Q: The target is cytokinin riboside 5'-monophosphate phosphoribohydrolase from Alphaproteobacteria: MKHELKSIAVYCGHEFGTETAFARDAALVGEMLGRNGIRMVFGGGDVGLMGAVANGALDAGGDVVGVSTHNVVAKQEPVHAGVHVQVVDGVNERKQRMYELSDAFIILPGGIGTLNELTDIMTMQQIGETKKPLFFLNTDNFWAPFARLFVHMQNCGFIENIHDYDIRIASTPADLESEIKNYQN

The starting minibinder is: MESLDDFVERLKRELRRYFRRVRRRARRRGSSLSREQIRDMYYMARLAVRRLRRYARALNPGGDPAFDPYVRRRVRRLRREFRRFIRSLARQ

Computed backbone of the complex, before any changes:
């Protein structure tokens, strides 16, 4: 295999959002990763889309690794049965560790934290510090406003070379699975 | 750490709160829940039941069979409660 993906981080919200399709697709992505023997790396939380994707992977017998901070683990957050949790000192270390553990990234719906995580990777792509791809799952066109913002940045001259970014966009979990398999060929 | 009964109540609270929010948003837009939304709610309820079963196994690492009837009652109740709740939201 030319680009084997053994471990993929999932970035998503800790809320469910407004559309039931968000949680459905998140759980299906988790199932897909488990079925394909791809280790899932995530933020360790047990709520919202983060919980849905982790439980989907566990239902499929997948390997799931959480990365959390000392404050979250020590205090109160329940961890899933069967979830292997690594604990780091803070939020920036958490992002770095999730990056190090992963061959690629799946972006599900989410808020500002999800945006922070995905744009961190895009910045690394822009400056040549990573070749790892981003896979967006665009459930209900959730990411369409971001795509419009990116085009606006390009039109205003702030995106010098669009080919620096390795971004794949899927409309459904089945399309996402196909994108991942095509990348690996 | 969290008892099985506490876990069940947390699952119920989180999903029912979410399902109510979805219904409330549909009402504000002058519509009812779609067939797809209802299907997704049933899917999420089934996921929650599987999650309960996994949690119960983690609480019983020795496999004590006396735990089985206790778990079965909670699963049966949770499944019934979600079905009734989703049906109540879908009426109208």
């Amino acid at each position: 295999m030319k680009h084997e993906l053994k471990s993929i981080a999932v970035y998503c919200g800790h809320e469910f959002g407004t559309e039931t399709a968000f949680a459905r697709d998140a759980a299906l992505v988790g199932e897909m990763l488990g079925r394909n023997g791809i280790r899932m790396v995530f933020g360790g939380g047990d709520v919202g889309l983060m919980g849905a994707v982790a439980n989907g992977a566990l239902d499929a017998g997948g390997d799931v690794v959480g990365v959390s901070t000392h404050n979250v683990v020590a205090k109160q957050e329940p961890v899933h049965a069967g979830v292997h949790v690594q604990v780091v000192d803070g939020v920036n270390e958490r992002k770095q560790r999730m990056y190090e553990l992963s061959d690629a990234f799946i972006i599900l719906p989410g808020g500002i934290g999800t945006l922070n995580e995905l744009t961190d990777i895009m910045t690394m792509q822009q400056i040549g510090e990573t070749k790892k791809p981003l896979f967006f799952l665009n459930t209900d066109n959730f990411w369409a406003p971001f795509a419009r913002l990116f085009v606006h940045m390009q039109n205003c001259g702030f995106i010098e070379n669009i080919h620096d970014y390795d971004i794949r966009i899927a409309s459904t979990p089945a399309d996402l699975e196909s994108e991942i398999k095509n990348y690996q060929n | 750490m969290e008892s099985l009964d506490d876990f069940v109540e947390r699952l119920k609270r989180e999903l029912r709160r979410y399902f109510r929010r979805v219904r409330r948003r549909a009402r504000r837009r002058g519509s009812s829940l779609s067939r797809e939304q209802i299907r997704d709610m049933y899917y999420m309820a089934r996921l929650a039941v599987r999650r309960l079963r996994r949690y119960a196994r983690a609480l019983n690492p020795g496999g004590d069979p006396a735990f089985d009837p206790y778990v079965r009652r909670r699963v049966r109740r949770l499944r019934r409660e979600f079905r009734r709740f989703i049906r109540s939201l879908a009426r109208q």

A: Every structure and binding outcome here is a computed prediction, with no experimental measurement behind it.

Q: What does R39V+R54V do to the binder?

A: Predicted binding is much weaker. Binder R54 hydrogen-bonds to target N55, lies against L58 and forms a salt bridge with D59; valine keeps none of this. R39V removes a positive charge near target R24, which should help, so losing R54 is the likelier cause.

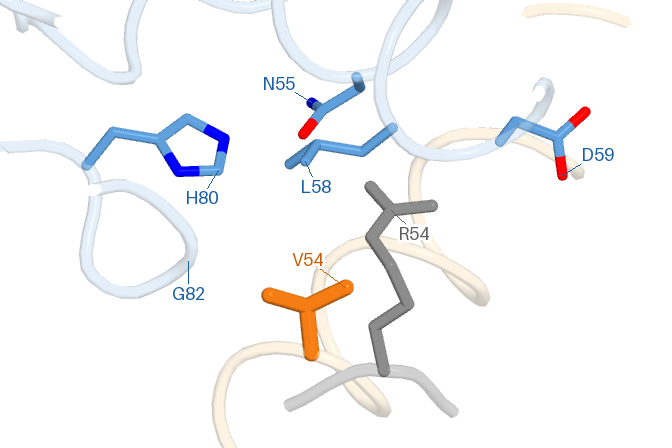
R54V near target N55, L58 and D59, with the old side chain gray, the new one orange and target residues blue. The close-ups each come from a single predicted structure, whose polar contacts are dashed; some don't hold up in repeat predictions, and the text doesn't count them.

Q: And R25E+R50F+R54K?

A: This mutant ranks far worse, with no reliable placement on the target. Binder R25 pairs with target E19, and R50 and R54 with D59. The swaps reverse one charge, remove another and replace arginine's broad tip with lysine's smaller one, plausibly upsetting both acidic sites.

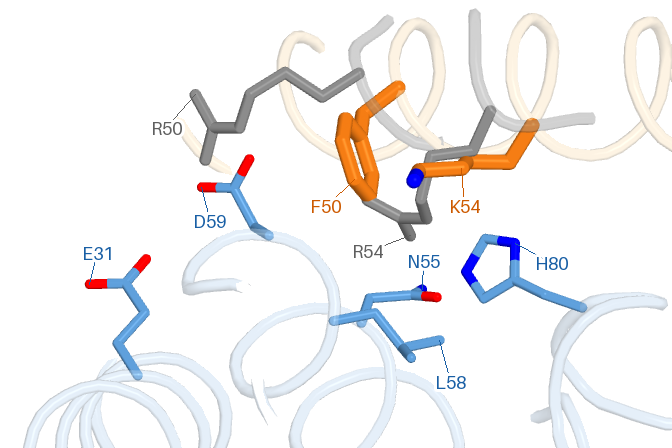
R54K and R50F near target N55, L58 and D59.

Q: How does Q37E+R39V fare?

A: The calculation disfavors it. Binder E37 still touches target T20 but brings a negative charge near E19. That repulsion may outweigh any relief from taking binder R39 away from target R24.

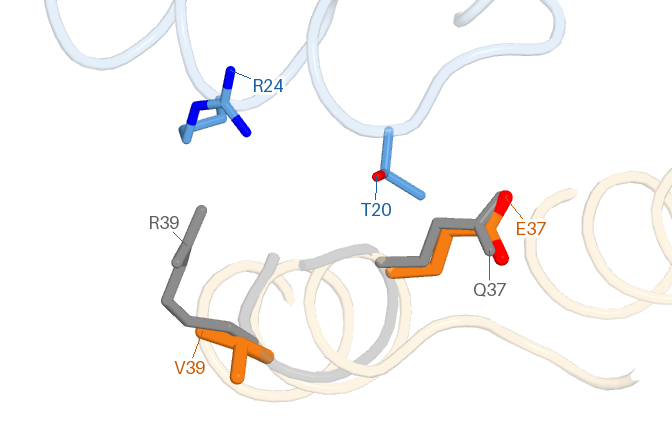
Q37E and R39V beside target T20 and R24.

Q: What about R10H+L47N?

A: It ranks much worse. Binder R10 loses its salt bridge to target D46, which the shorter, mostly neutral histidine only grazes. Binder L47 rests against target N55, and the polar asparagine gives up that contact. Either loss could matter.

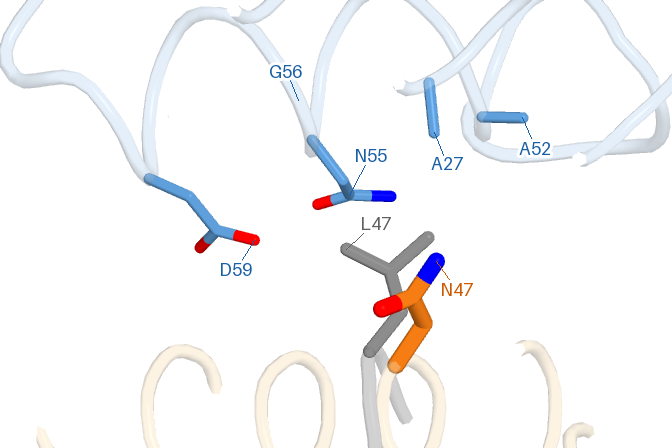
L47N with target A27, N55 and D59.

Q: What happens with E2D+L15V?

A: Predicted binding is far weaker. Binder position 2 has no lasting target contact either way. L15, however, packs against target F16, and valine seems too short to reach the ring. Binder L47 also loses touch with target N55.

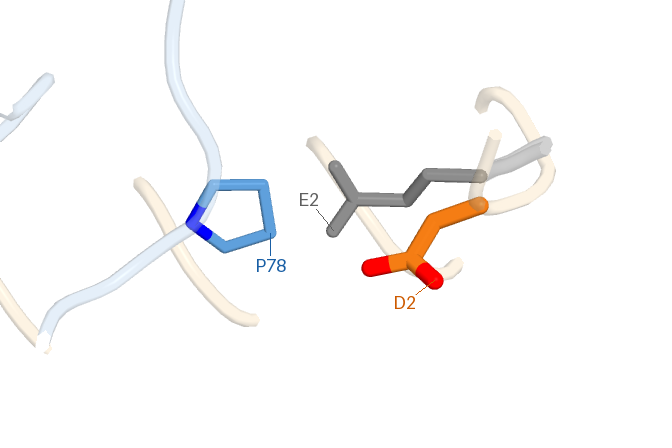
E2D near target P78.

Q: And D40N+M41Y?

A: The calculation strongly disfavors the pair and finds no dependable binding position. Binder D40 hydrogen-bonds to target T20 and forms a salt bridge with R24, for which asparagine lacks the charge. Binder M41 also touches target T20, where a tyrosine might crowd.

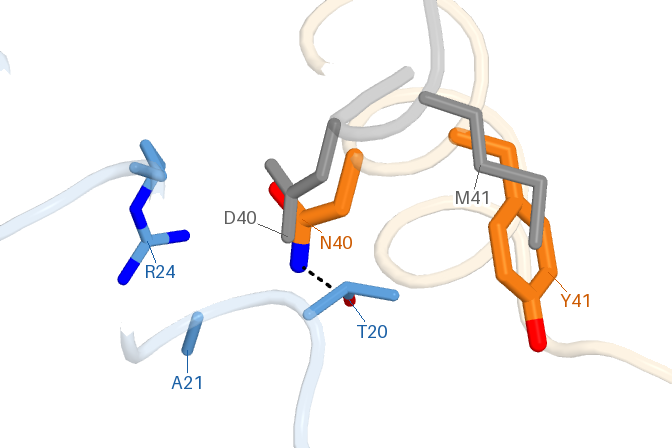
D40N and M41Y beside target T20, A21 and R24.

Q: What does R10F+E36Q give?

A: Predicted binding is stronger, making this the best design so far. Binder F10 trades the salt bridge to target D46 for nonpolar packing against V47, while Q36 only brushes target R24. Elsewhere, binder Y18 gains contact with target E19 and A23, and binder R21 with target T18. The gain can't be assigned to either swap alone.

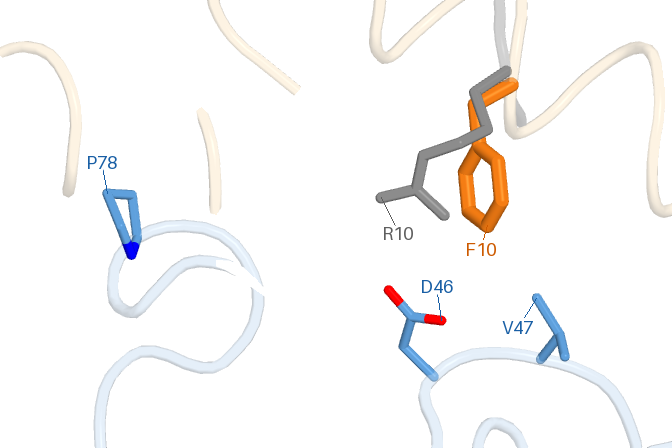
R10F near target D46, V47 and P78.

Q: Building on that, what about F10A+D40E?

A: It ranks far worse, and its placement is uncertain. Alanine is probably too small to cover target V47 as binder F10 does. Glutamate keeps binder D40's charge, but its extra carbon may misalign the bonds to target T20 and R24.

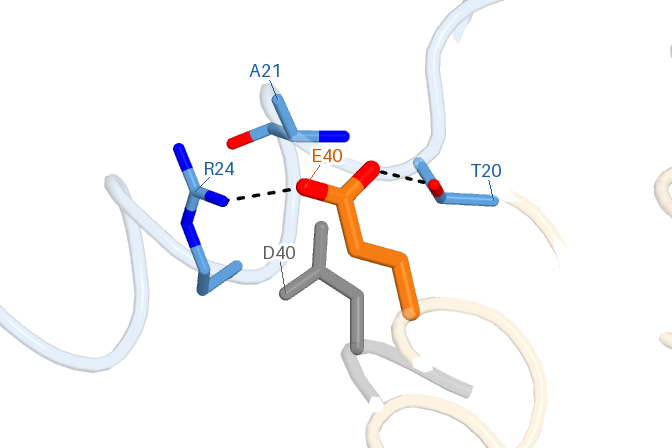
D40E with target T20, A21 and R24.

Q: How about M1G+Y18F?

A: Predicted binding is about unchanged, so neither swap is kept. Binder M1 only skims target V79. F18 loses the tyrosine's hydrogen bond to the backbone of target E19, yet still packs against F16 and now meets T20. The ring may matter more than its hydroxyl.

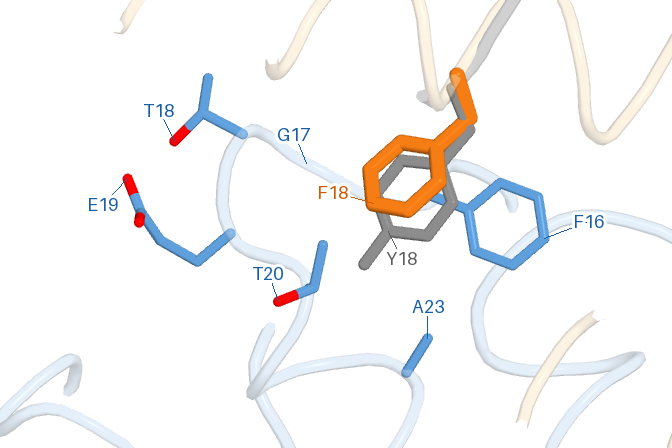
Y18F among target F16, E19, T20 and A23.

Q: And R25Y+D40Y?

A: Predicted binding is much weaker, with no trustworthy arrangement of the complex. Neutral, bulky tyrosines cannot reproduce the salt bridges from binder R25 to target E19 or from binder D40 to target R24.

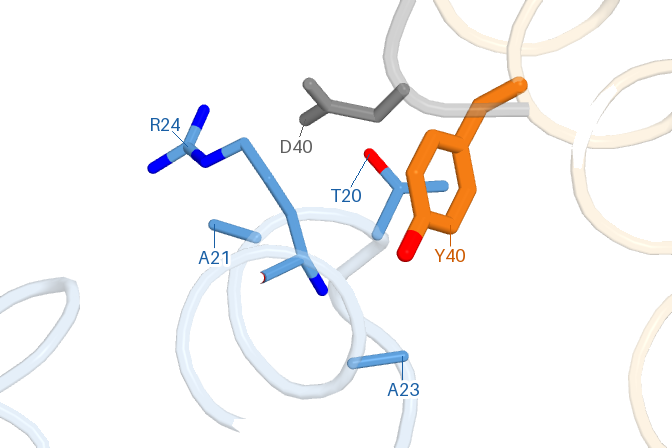
D40Y beside target T20, A23 and R24.

Q: What comes of R21N+D40N+R51H?

A: This mutant is heavily disfavored, again without a reliable placement. Binder R21 and R51 hydrogen-bond to the target backbone at G17 and D46, respectively, and shorter side chains may not reach. Binder D40 also loses its charge, so the cause can't be singled out.

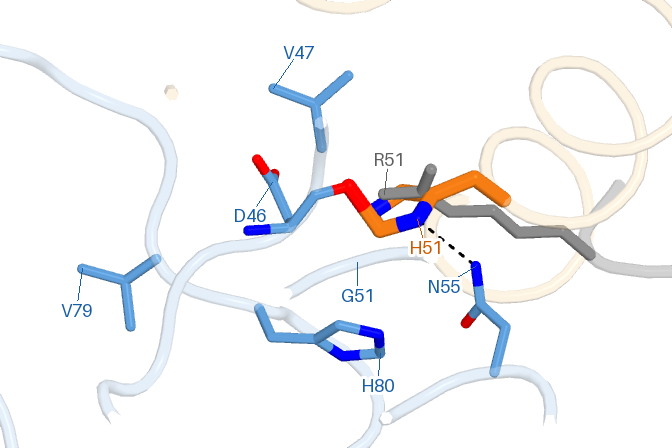
R51H near target D46, V47 and N55.

Q: What about F10R+A58H+G62D?

A: It ranks about level, and the best design so far stays. Binder R10 exchanges packing on target V47 for a salt bridge with D46 and contact with P78. Binder H58 rests on target A81, which alanine hardly reaches, while position 62 stays clear of the target.

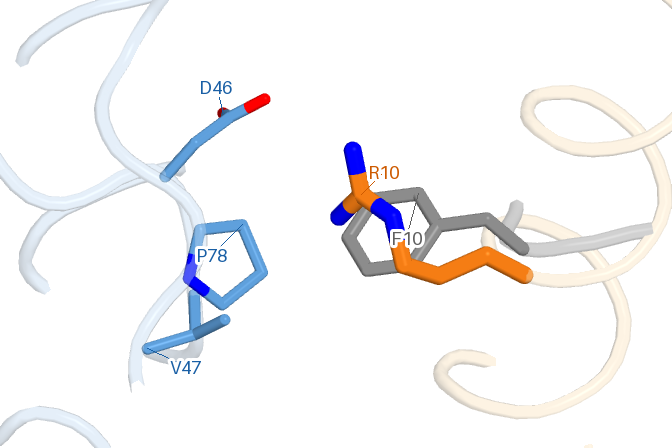
F10R with target D46, V47 and P78.

Q: And F10R+M44L+A58H?

A: The calculation favors it, and it becomes the best design so far. Binder R10 now pairs with target E77, and H58 again meets target A81. L44 packs against target A23 as methionine does, while binder Y18 gains a hydrogen bond to that residue's backbone. The previous mutant shares F10R+A58H, which points to M44L, perhaps because leucine is less flexible. That mutant also carries G62D, however, so the comparison isn't clean.

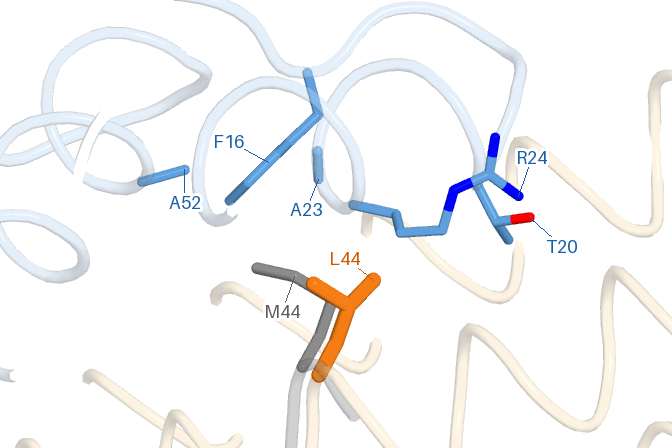
M44L among target F16, T20, A23 and R24.

Q: From there, what does L15F+L44F do?

A: It ranks worse. Binder F15 still meets target F16, and F44 spreads beyond target A23 to T20 and R24. Meanwhile binder Y18 loses its hydrogen bonds to the backbone of target T20 and A23, suggesting that the larger rings disturb their neighbor's fit.

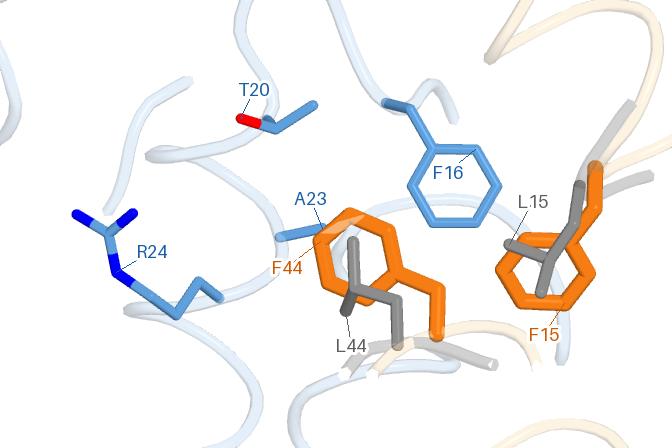
L44F and L15F near target F16, T20, A23 and R24.

Q: How does E14L+R21Q+L44R fare?

A: Predicted binding is far weaker, and the binder's position is unresolved. Binder E14 lies against target F16, and binder R21 forms a salt bridge with target E15 that glutamine cannot make. L44R puts a positive charge where leucine meets nonpolar target A23, next to positive R24, a likely mismatch.

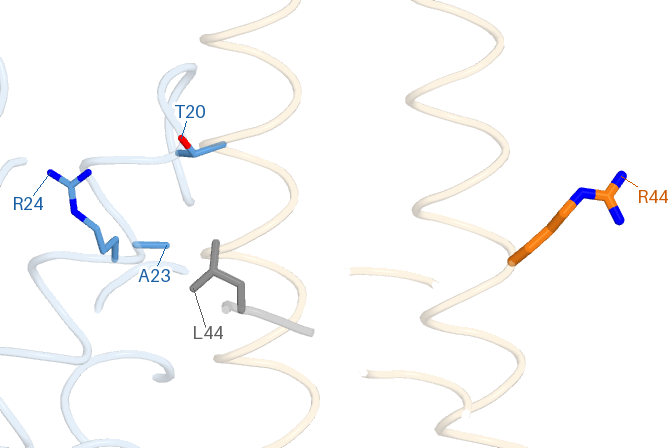
L44R overlaid on the earlier design's pose, with target T20, A23 and R24.

Q: And R21L+R25S?

A: The ranking hardly moves, so these swaps aren't kept. Both binder positions still touch target T18 but lose their salt bridges to E15 and E19, while binder R10 gains a hydrogen bond to the backbone of target D46. Those bridges appear dispensable here, which suggests that charge loss at binder 21 or 25 doesn't by itself explain the earlier setbacks.

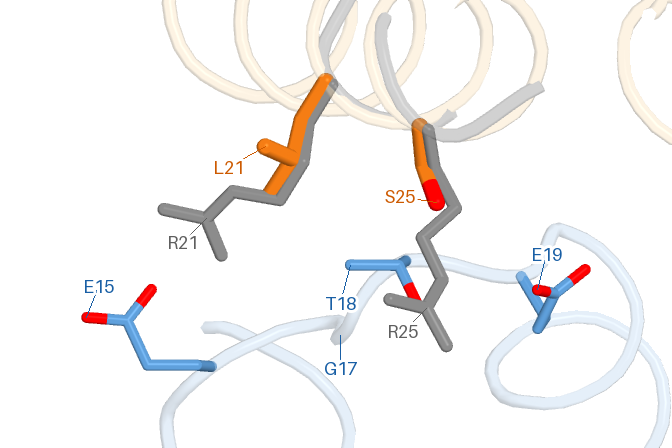
R21L and R25S near target E15, T18 and E19.

Q: Which design is best overall?

A: It carries E36Q+M44L+A58H, with position 10 back to arginine, and it ranks better than the start with a confidently predicted interface: MESLDDFVERLKRELRRYFRRVRRRARRRGSSLSRQQIRDMYYLARLAVRRLRRYARHLNPGGDPAFDPYVRRRVRRLRREFRRFIRSLARQ

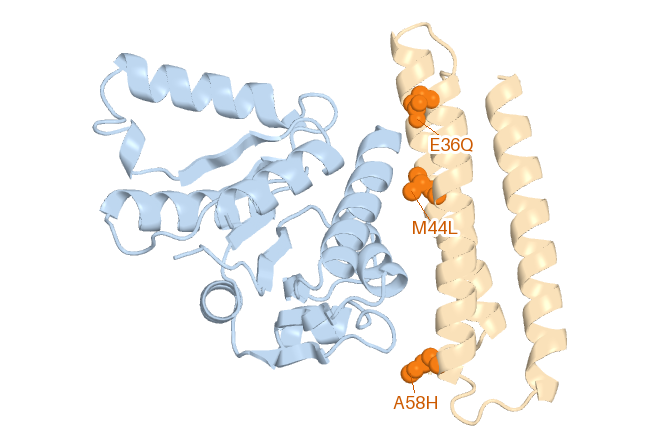
The final complex, with the target pale blue, the binder pale orange and side chains that differ from the start as orange spheres.

Q: What does this target want from a binder?

A: The predictions favor close packing around target F16, T20 and A23: leucines at binder 15 and 44, and an aromatic ring at 18. They favor aspartate at binder 40, facing target T20 and R24. Every mutant replacing it ranks far worse, though each carries other swaps too.

Across the interface, the favored designs keep binder R50 and R54 at target D59, and R51 at target D46. Binder 10 accepts arginine or phenylalanine, H58 adds contact with target A81, and 21 and 25 tolerate some neutral side chains.

The patterns to avoid, all inferred from combined swaps, are acidic residues near target E19, shrinking binder 15, bulk or positive charge at binder 44, and giving up binder D40 or R54.